Interviewer: The target is the regulatory protein RecX from Chloroflexota, possibly just one domain of it: MAEANHLEESLPEIIGRKNYVRAVVLAQKLGYPESEIRHMQELALKQMACDYRNGFAVRNLAREWGFSKADLENVLMTALGEYENVSDKKRLRQCYDVKTGKYLTLLQWVKQFLSA

The starting binder is a nanobody, numbered sequentially along its chain: QVQLQESGGGLVQPGGSLRLSCAASGLDIRSTLTSWYRQAPGKERELVATTLPFPGFKQYADSVKGRFTISRDNAKNTVSLQMNSLKPEDTAVYYCNLKFLLIRDGDEYWGQGTQVTVSS

How does it sit?

Designer: Its CDR1 lies by the target's His39, Lys46 and Glu82, while CDR2 covers a largely nonpolar patch around the target's Pro12, Ile15 and Met40. CDR3 reaches from the target's Lys18 and Tyr20 across to Tyr83 and Val86. All the structures and effects here are computed, and none is confirmed by experiment.

Interviewer: The first step is L102Y. This CDR3 leucine nestles among the target's Leu43, Lys46, Gln47 and Tyr83. Does the mutation improve predicted affinity?

Designer: No, predicted affinity is poorer, and the binder has no reliable placement. The site probably suits leucine's size and shape better than a long, rigid ring. The starting design remains the baseline.

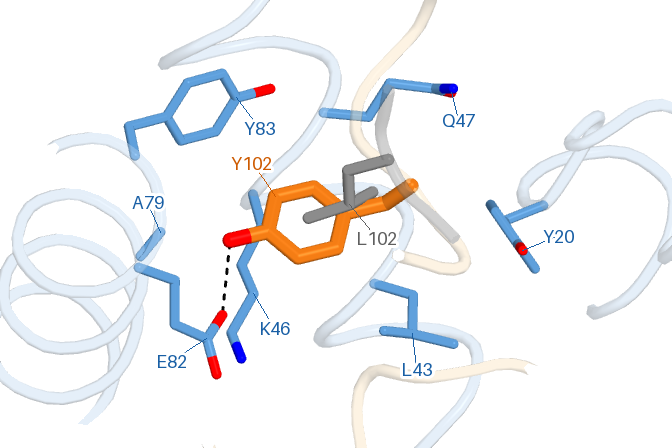
L102Y near the target's Leu43, Lys46, Gln47 and Tyr83, with the old side chain gray, the new one orange and target residues blue. Throughout, dashed lines are the polar contacts of just the one model drawn; the text goes by what most predictions agree on, which may be fewer bonds.

Interviewer: In CDR1, Arg30 rests against the target's His39 and forms a salt bridge with its Glu42. With R30E, would the modelled complex be more or less stable?

Designer: Much less stable, with no dependable pose. Reversing the charge presumably turns attraction to the target's Glu42 into repulsion. Arginine stays.

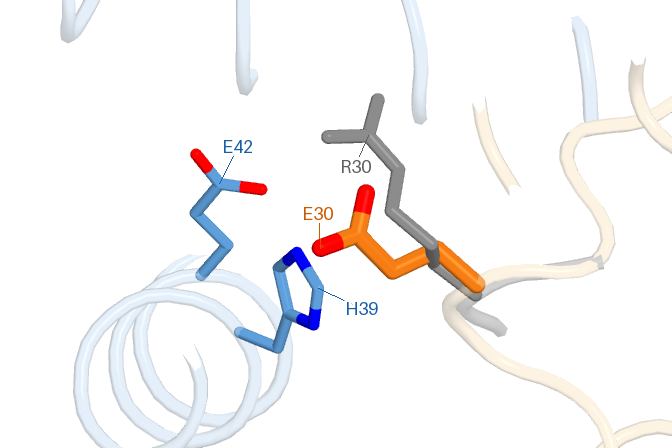
R30E overlaid on the baseline's pose, beside the target's His39 and Glu42.

Interviewer: Next is S31D+F100S. Ser31 in CDR1 hydrogen-bonds to the target's Lys46 and Glu82, and Phe100 in CDR3 lies against its Glu82, Tyr83 and Val86. What's the predicted effect on binding?

Designer: Strongly negative, so neither is kept. The pose becomes uncertain. Serine gives up a broad nonpolar surface and aspartate brings negative charge near the target's Glu82, so either could be responsible.

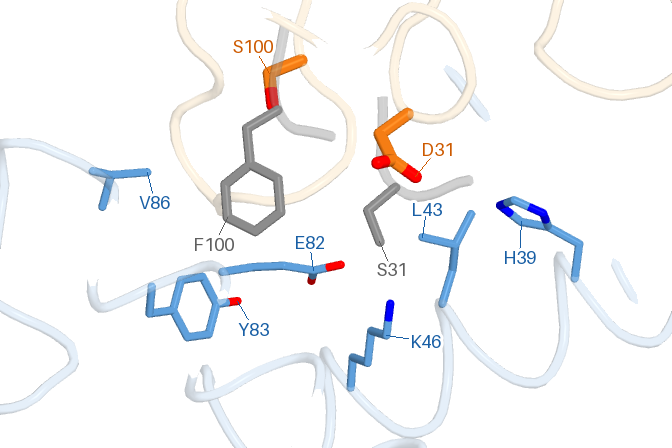
S31D+F100S with the target's Lys46, Glu82, Tyr83 and Val86.

Interviewer: F100L+L102H changes both CDR3 residues that touch the target's Tyr83. Is the binder improved?

Designer: It appears not; predicted binding worsens sharply, and no convincing pose emerges. A smaller side chain at 100 and a more polar one at 102 may both weaken the hydrophobic contact. The baseline holds.

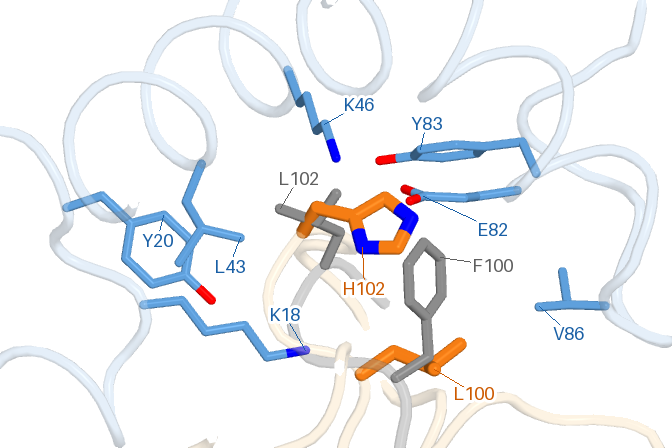
F100L+L102H among the target's Leu43, Lys46, Tyr83 and Val86.

Interviewer: Now P55G+I103L. Pro55 in CDR2 touches the target's Tyr32, and Ile103 in CDR3 touches its Tyr83 and Asp88. Is predicted binding gained or reduced?

Designer: Gained, and this becomes the baseline. Gly55 makes a backbone hydrogen bond to the target's Glu36, and the binder's Phe57 now reaches the target's Leu11 and Tyr32. Leu103 keeps isoleucine's contacts, adds the target's Arg91, and bonds through its backbone to the target's Lys18 and Asp51. Glycine's flexibility and leucine's different branching may help both loops settle, but their shares can't be separated.

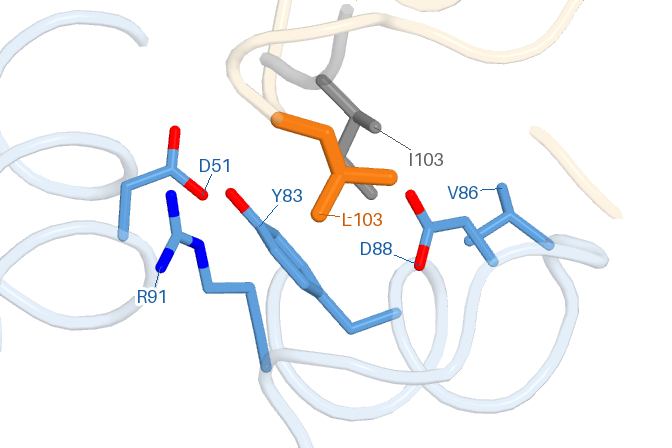
I103L beside the target's Asp51, Tyr83, Asp88 and Arg91.

Interviewer: F54M+L103W replaces that leucine along with CDR2's Phe54, which sits against the target's Ile15, Glu36, Met40 and Leu43. Is predicted affinity better than the baseline's?

Designer: No, far poorer, and the binder's position is unresolved. Methionine lacks the flat ring that covers that patch, and tryptophan may be too bulky at 103. Both are dropped.

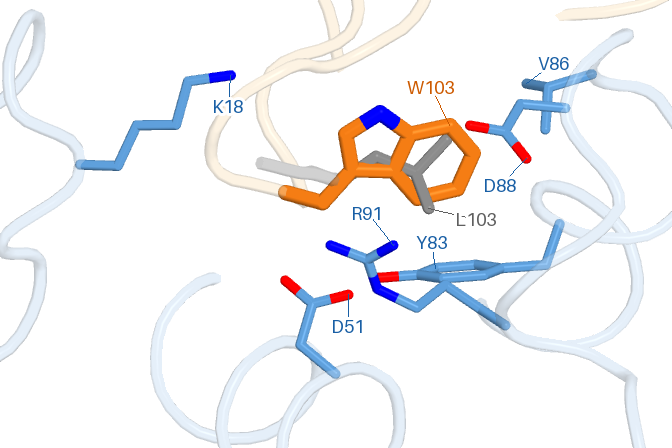
L103W with the target's Lys18, Asp51, Tyr83 and Arg91.

Interviewer: Take G56N+L102M. Gly56 in CDR2 only grazes the target's Glu36, while Leu102 still sits among its Leu43, Lys46, Gln47 and Tyr83. Would the modelled complex be more or less stable?

Designer: Less stable, so the baseline stands. Met102 reaches the same four residues, and Asn56 makes no lasting contact. The contacts don't explain the loss, though methionine's extra flexibility or the removal of a loop glycine could matter.

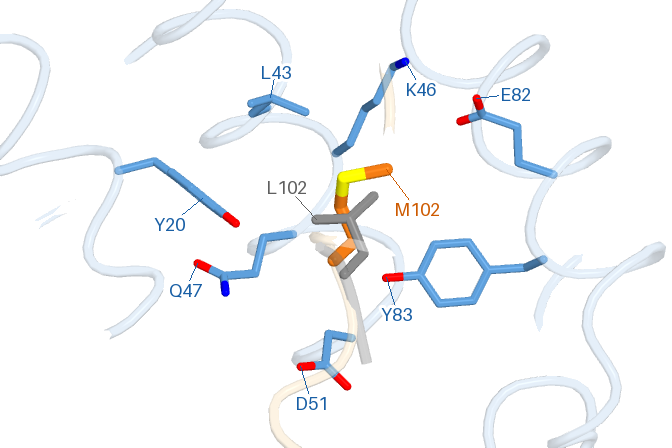
L102M among the target's Leu43, Lys46, Gln47 and Tyr83.

Interviewer: G55A+L103Y alters Gly55, bonded to the target's Glu36, and Leu103, which touches its Lys18, Asp51, Tyr83, Asp88 and Arg91. What's the predicted effect?

Designer: Negative. Ala55 keeps the backbone bond, but the binder's Phe57 loses the target's Leu11 and Tyr32. Tyr103 gains the target's Val86 and loses the bond to its Lys18. The larger side chains may shift both loops, and neither carries forward.

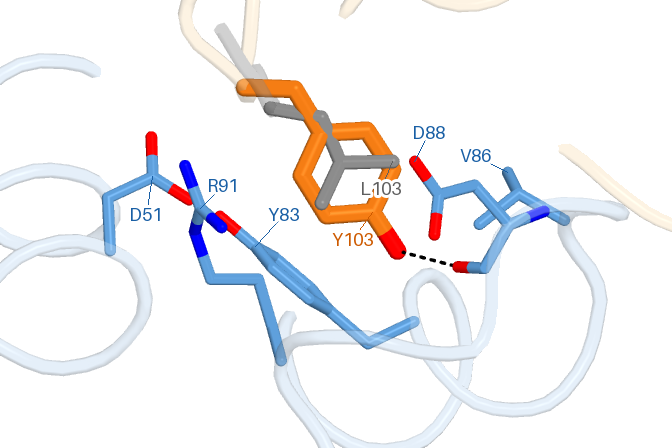
L103Y near the target's Tyr83, Val86, Asp88 and Arg91.

Interviewer: What about S31D alone, replacing the serine that bonds to the target's Lys46 and Glu82? Is the binder improved?

Designer: It appears not; predicted binding falls steeply and the pose is unreliable. Serine can donate a hydrogen bond to the target's Glu82, whereas aspartate may repel it, at least in this baseline. The mutation isn't kept.

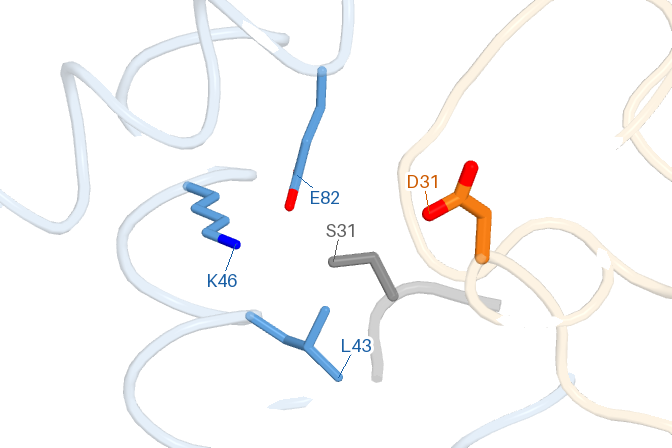
S31D beside the target's Leu43, Lys46 and Glu82.

Interviewer: S31D+L33E replaces the same serine together with Leu33, a CDR1 residue with no consistent target contact. Is predicted binding gained or reduced?

Designer: Gained, by a large margin, making this the baseline. Asp31 forms a salt bridge with the target's Lys46 and touches its Leu43, though it remains near the like-charged Glu82. Glu33 makes no consistent contact, yet it is the only difference from the previous step. It may act indirectly, through loop shape or overall charge, letting aspartate reach the lysine; the contacts don't show how.

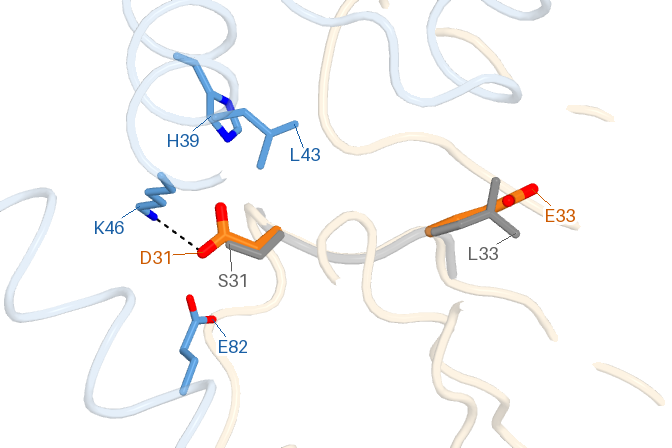
S31D+L33E with the target's His39, Leu43, Lys46 and Glu82.

Interviewer: Then comes F100L+L103V. Phe100 meets the target's Glu82, Tyr83 and Val86. Leu103 now leans on its Tyr83 and Arg91, with backbone bonds to Lys18 and Asp51. Does predicted affinity improve?

Designer: No, it is poorer, and both are discarded. Leu100 loses the target's Glu82 and Tyr83, and Val103 loses its Asp51 and Arg91. New backbone bonds form, but apparently don't make up for the shorter reach.

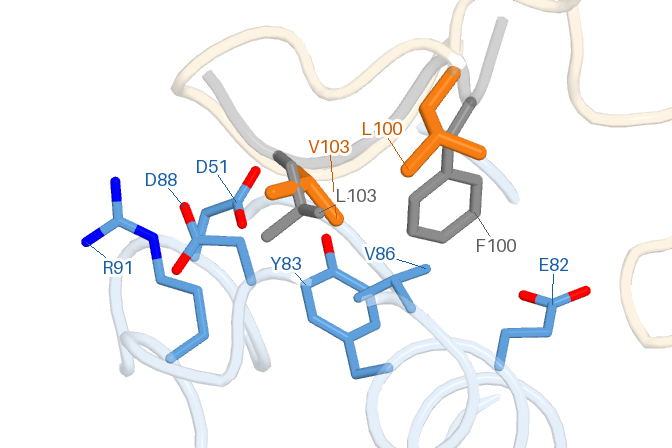
F100L+L103V around the target's Glu82, Tyr83, Val86 and Arg91.

Interviewer: D28T+L103F changes that same leucine and CDR1's Asp28, whose backbone bonds to the target's Glu82. Is the modelled complex more or less stable?

Designer: Less stable. Thr28 merely brushes the target's Glu82, and Phe103 adds its Val86 but loses the bond to Asp51. The binder's first two residues also leave the target's Asn85. Those lost contacts may outweigh the added ring, so the baseline stays.

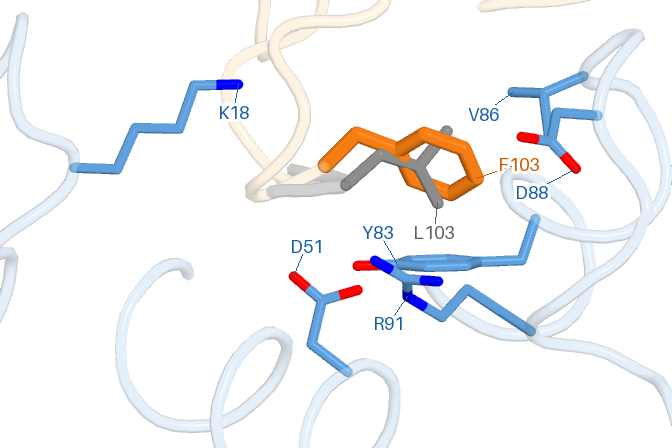
L103F with the target's Asp51, Tyr83, Val86 and Arg91.

Interviewer: In CDR3, Arg104 touches the target's Tyr52 and sits near its Arg91. What's the predicted effect of R104P?

Designer: Positive, and it joins the baseline. Pro104 rests against the target's Arg91, and the binder's Leu101 regains a backbone bond to the target's Lys18. Removing a positive charge beside another probably relieves repulsion, and proline may also steady the loop.

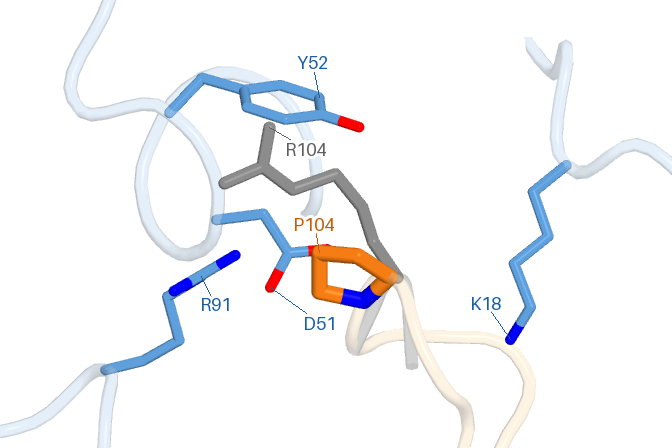
R104P near the target's Tyr52 and Arg91.

Interviewer: Consider L52F+L101E. Leu52 in CDR2 contacts the target's Pro12 and Ile15. Leu101 in CDR3 touches its Leu43 and makes backbone bonds to Lys18 and Tyr20. Is the binder improved?

Designer: It appears not; predicted binding is much worse. Phe52 keeps only the target's Ile15. Glu101 touches the target's Lys18 without forming a salt bridge, and loses both backbone bonds and the Leu43 contact. A charge may suit this partly nonpolar spot poorly, though the ring at 52 could share the blame. Both leucines stay.

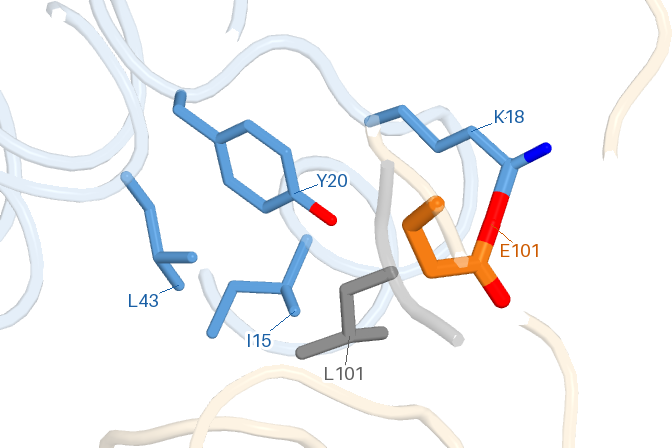
L101E among the target's Ile15, Lys18, Tyr20 and Leu43.

Interviewer: L101F+G106E replaces that same Leu101 and a CDR3 glycine that just skims the target's Lys18. Is predicted binding gained or reduced?

Designer: Greatly reduced, leaving the baseline unchanged. Phe101 meets the target's Ile15 and Tyr20 but loses its Lys18 and Leu43, while Glu106 hardly reaches its Ser87. The binder's Phe100 and Pro104 lose contacts too, suggesting that the ring, the loss of glycine or both displace CDR3.

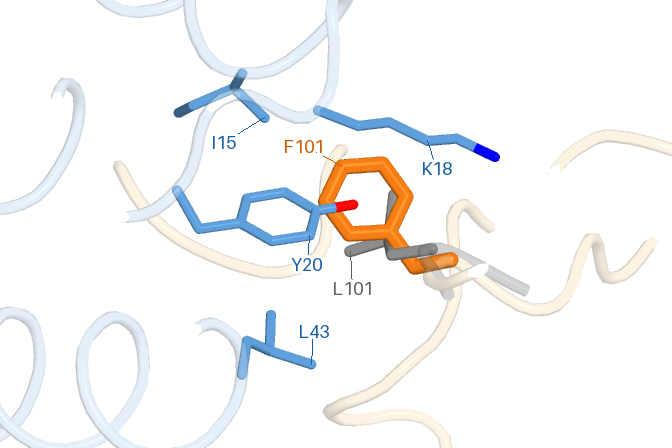
L101F with the target's Ile15, Lys18, Tyr20 and Leu43.

Interviewer: In CDR1, Gly26 makes a backbone bond to the target's Asn85, and Leu27 lies against its Glu82 and Val86. Does G26R+L27N improve predicted affinity?

Designer: No, it is far poorer, and neither is retained. Arg26 keeps the bond, but Asn27 trades leucine's packing for a hydrogen bond to the backbone of the target's Glu82. The binder's Gln1, Val2 and Asp28 also lose contacts. This edge of the interface may need nonpolar cover and a compact turn.

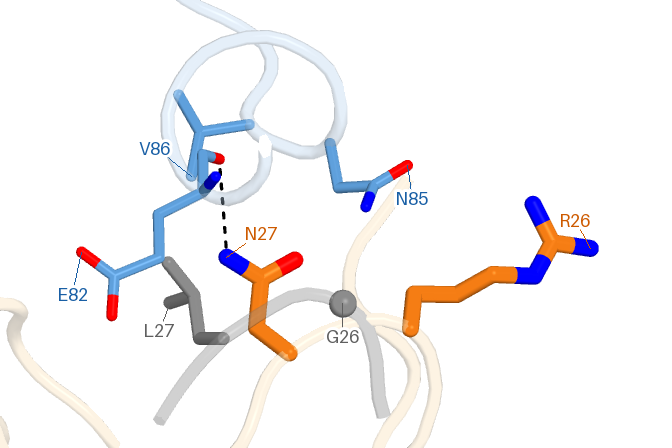
G26R+L27N beside the target's Glu82, Asn85 and Val86.

Interviewer: D31S+L52I changes Asp31, salt-bridged to the target's Lys46, and Leu52, against its Pro12 and Ile15. Would the modelled complex be more or less stable?

Designer: Much less stable, so the baseline holds. Ser31 bonds only to the target's Glu82, and Ile52 touches only its Pro12. Losing the salt bridge and the target's Ile15 could each contribute, and several backbone bonds disappear elsewhere.

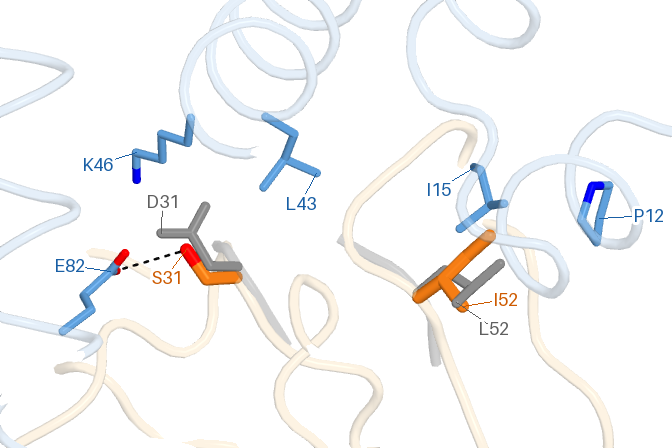
D31S+L52I with the target's Pro12, Ile15, Lys46 and Glu82.

Interviewer: And F54Y+P104M? Phe54 now sits among the target's Ile15, His39, Met40 and Leu43, and Pro104 against its Arg91. What's the predicted effect?

Designer: Strongly negative, with no trustworthy pose. Tyrosine may push a hydroxyl into a mostly nonpolar site, while methionine gives up proline's rigidity. Neither is isolated, and neither is kept.

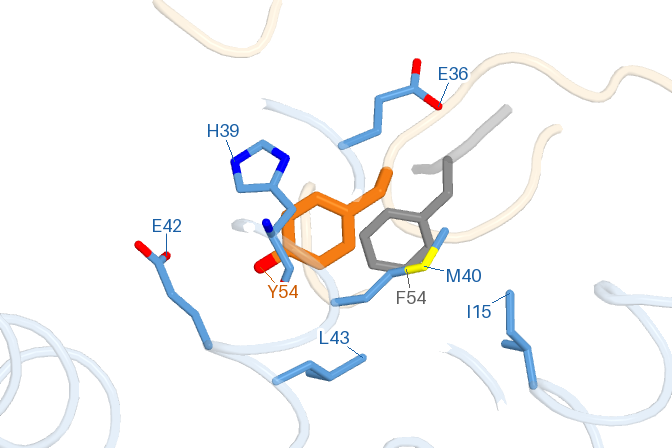
F54Y overlaid on the baseline's pose, among the target's Ile15, His39, Met40 and Leu43.

Interviewer: Which design comes out best overall?

Designer: The one carrying S31D+L33E+P55G+I103L+R104P. It has a confidently modelled interface and is predicted to bind far better than the start: QVQLQESGGGLVQPGGSLRLSCAASGLDIRDTETSWYRQAPGKERELVATTLPFGGFKQYADSVKGRFTISRDNAKNTVSLQMNSLKPEDTAVYYCNLKFLLLPDGDEYWGQGTQVTVSS

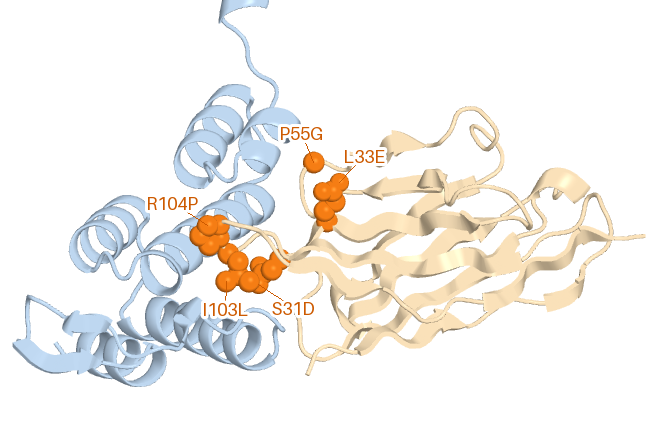
The whole final complex, with the target pale blue, the binder pale orange and side chains that differ from the start as orange spheres.

Interviewer: So what does this target want from a binder?

Designer: The predictions favor closely fitted nonpolar side chains, supported by backbone hydrogen bonds. In CDR3, that means Phe100 against the target's Tyr83 and Val86, followed by three leucines. Leu101 bonds to the target's Lys18 and Tyr20, Leu102 sits between its Leu43 and Tyr83, and Leu103 reaches its Asp51 and Arg91. Beside that arginine, proline is favored over a positive charge at binder position 104.

In CDR2, they favor Leu52 and Phe54 over the patch around the target's Ile15, with a flexible Gly55 by its Glu36. In CDR1, they favor Leu27 against the target's Val86, Arg30 by its His39, and Asp31 paired with its Lys46, provided the binder also has Glu33.

The clearest things to avoid are glutamate at 30, tyrosine at 102 and aspartate at 31 on its own. Rings at 101 or 103, smaller residues at 100 and replacements for Phe54 also fare poorly in the predictions, but they appear only in paired mutations, so those cautions are less certain.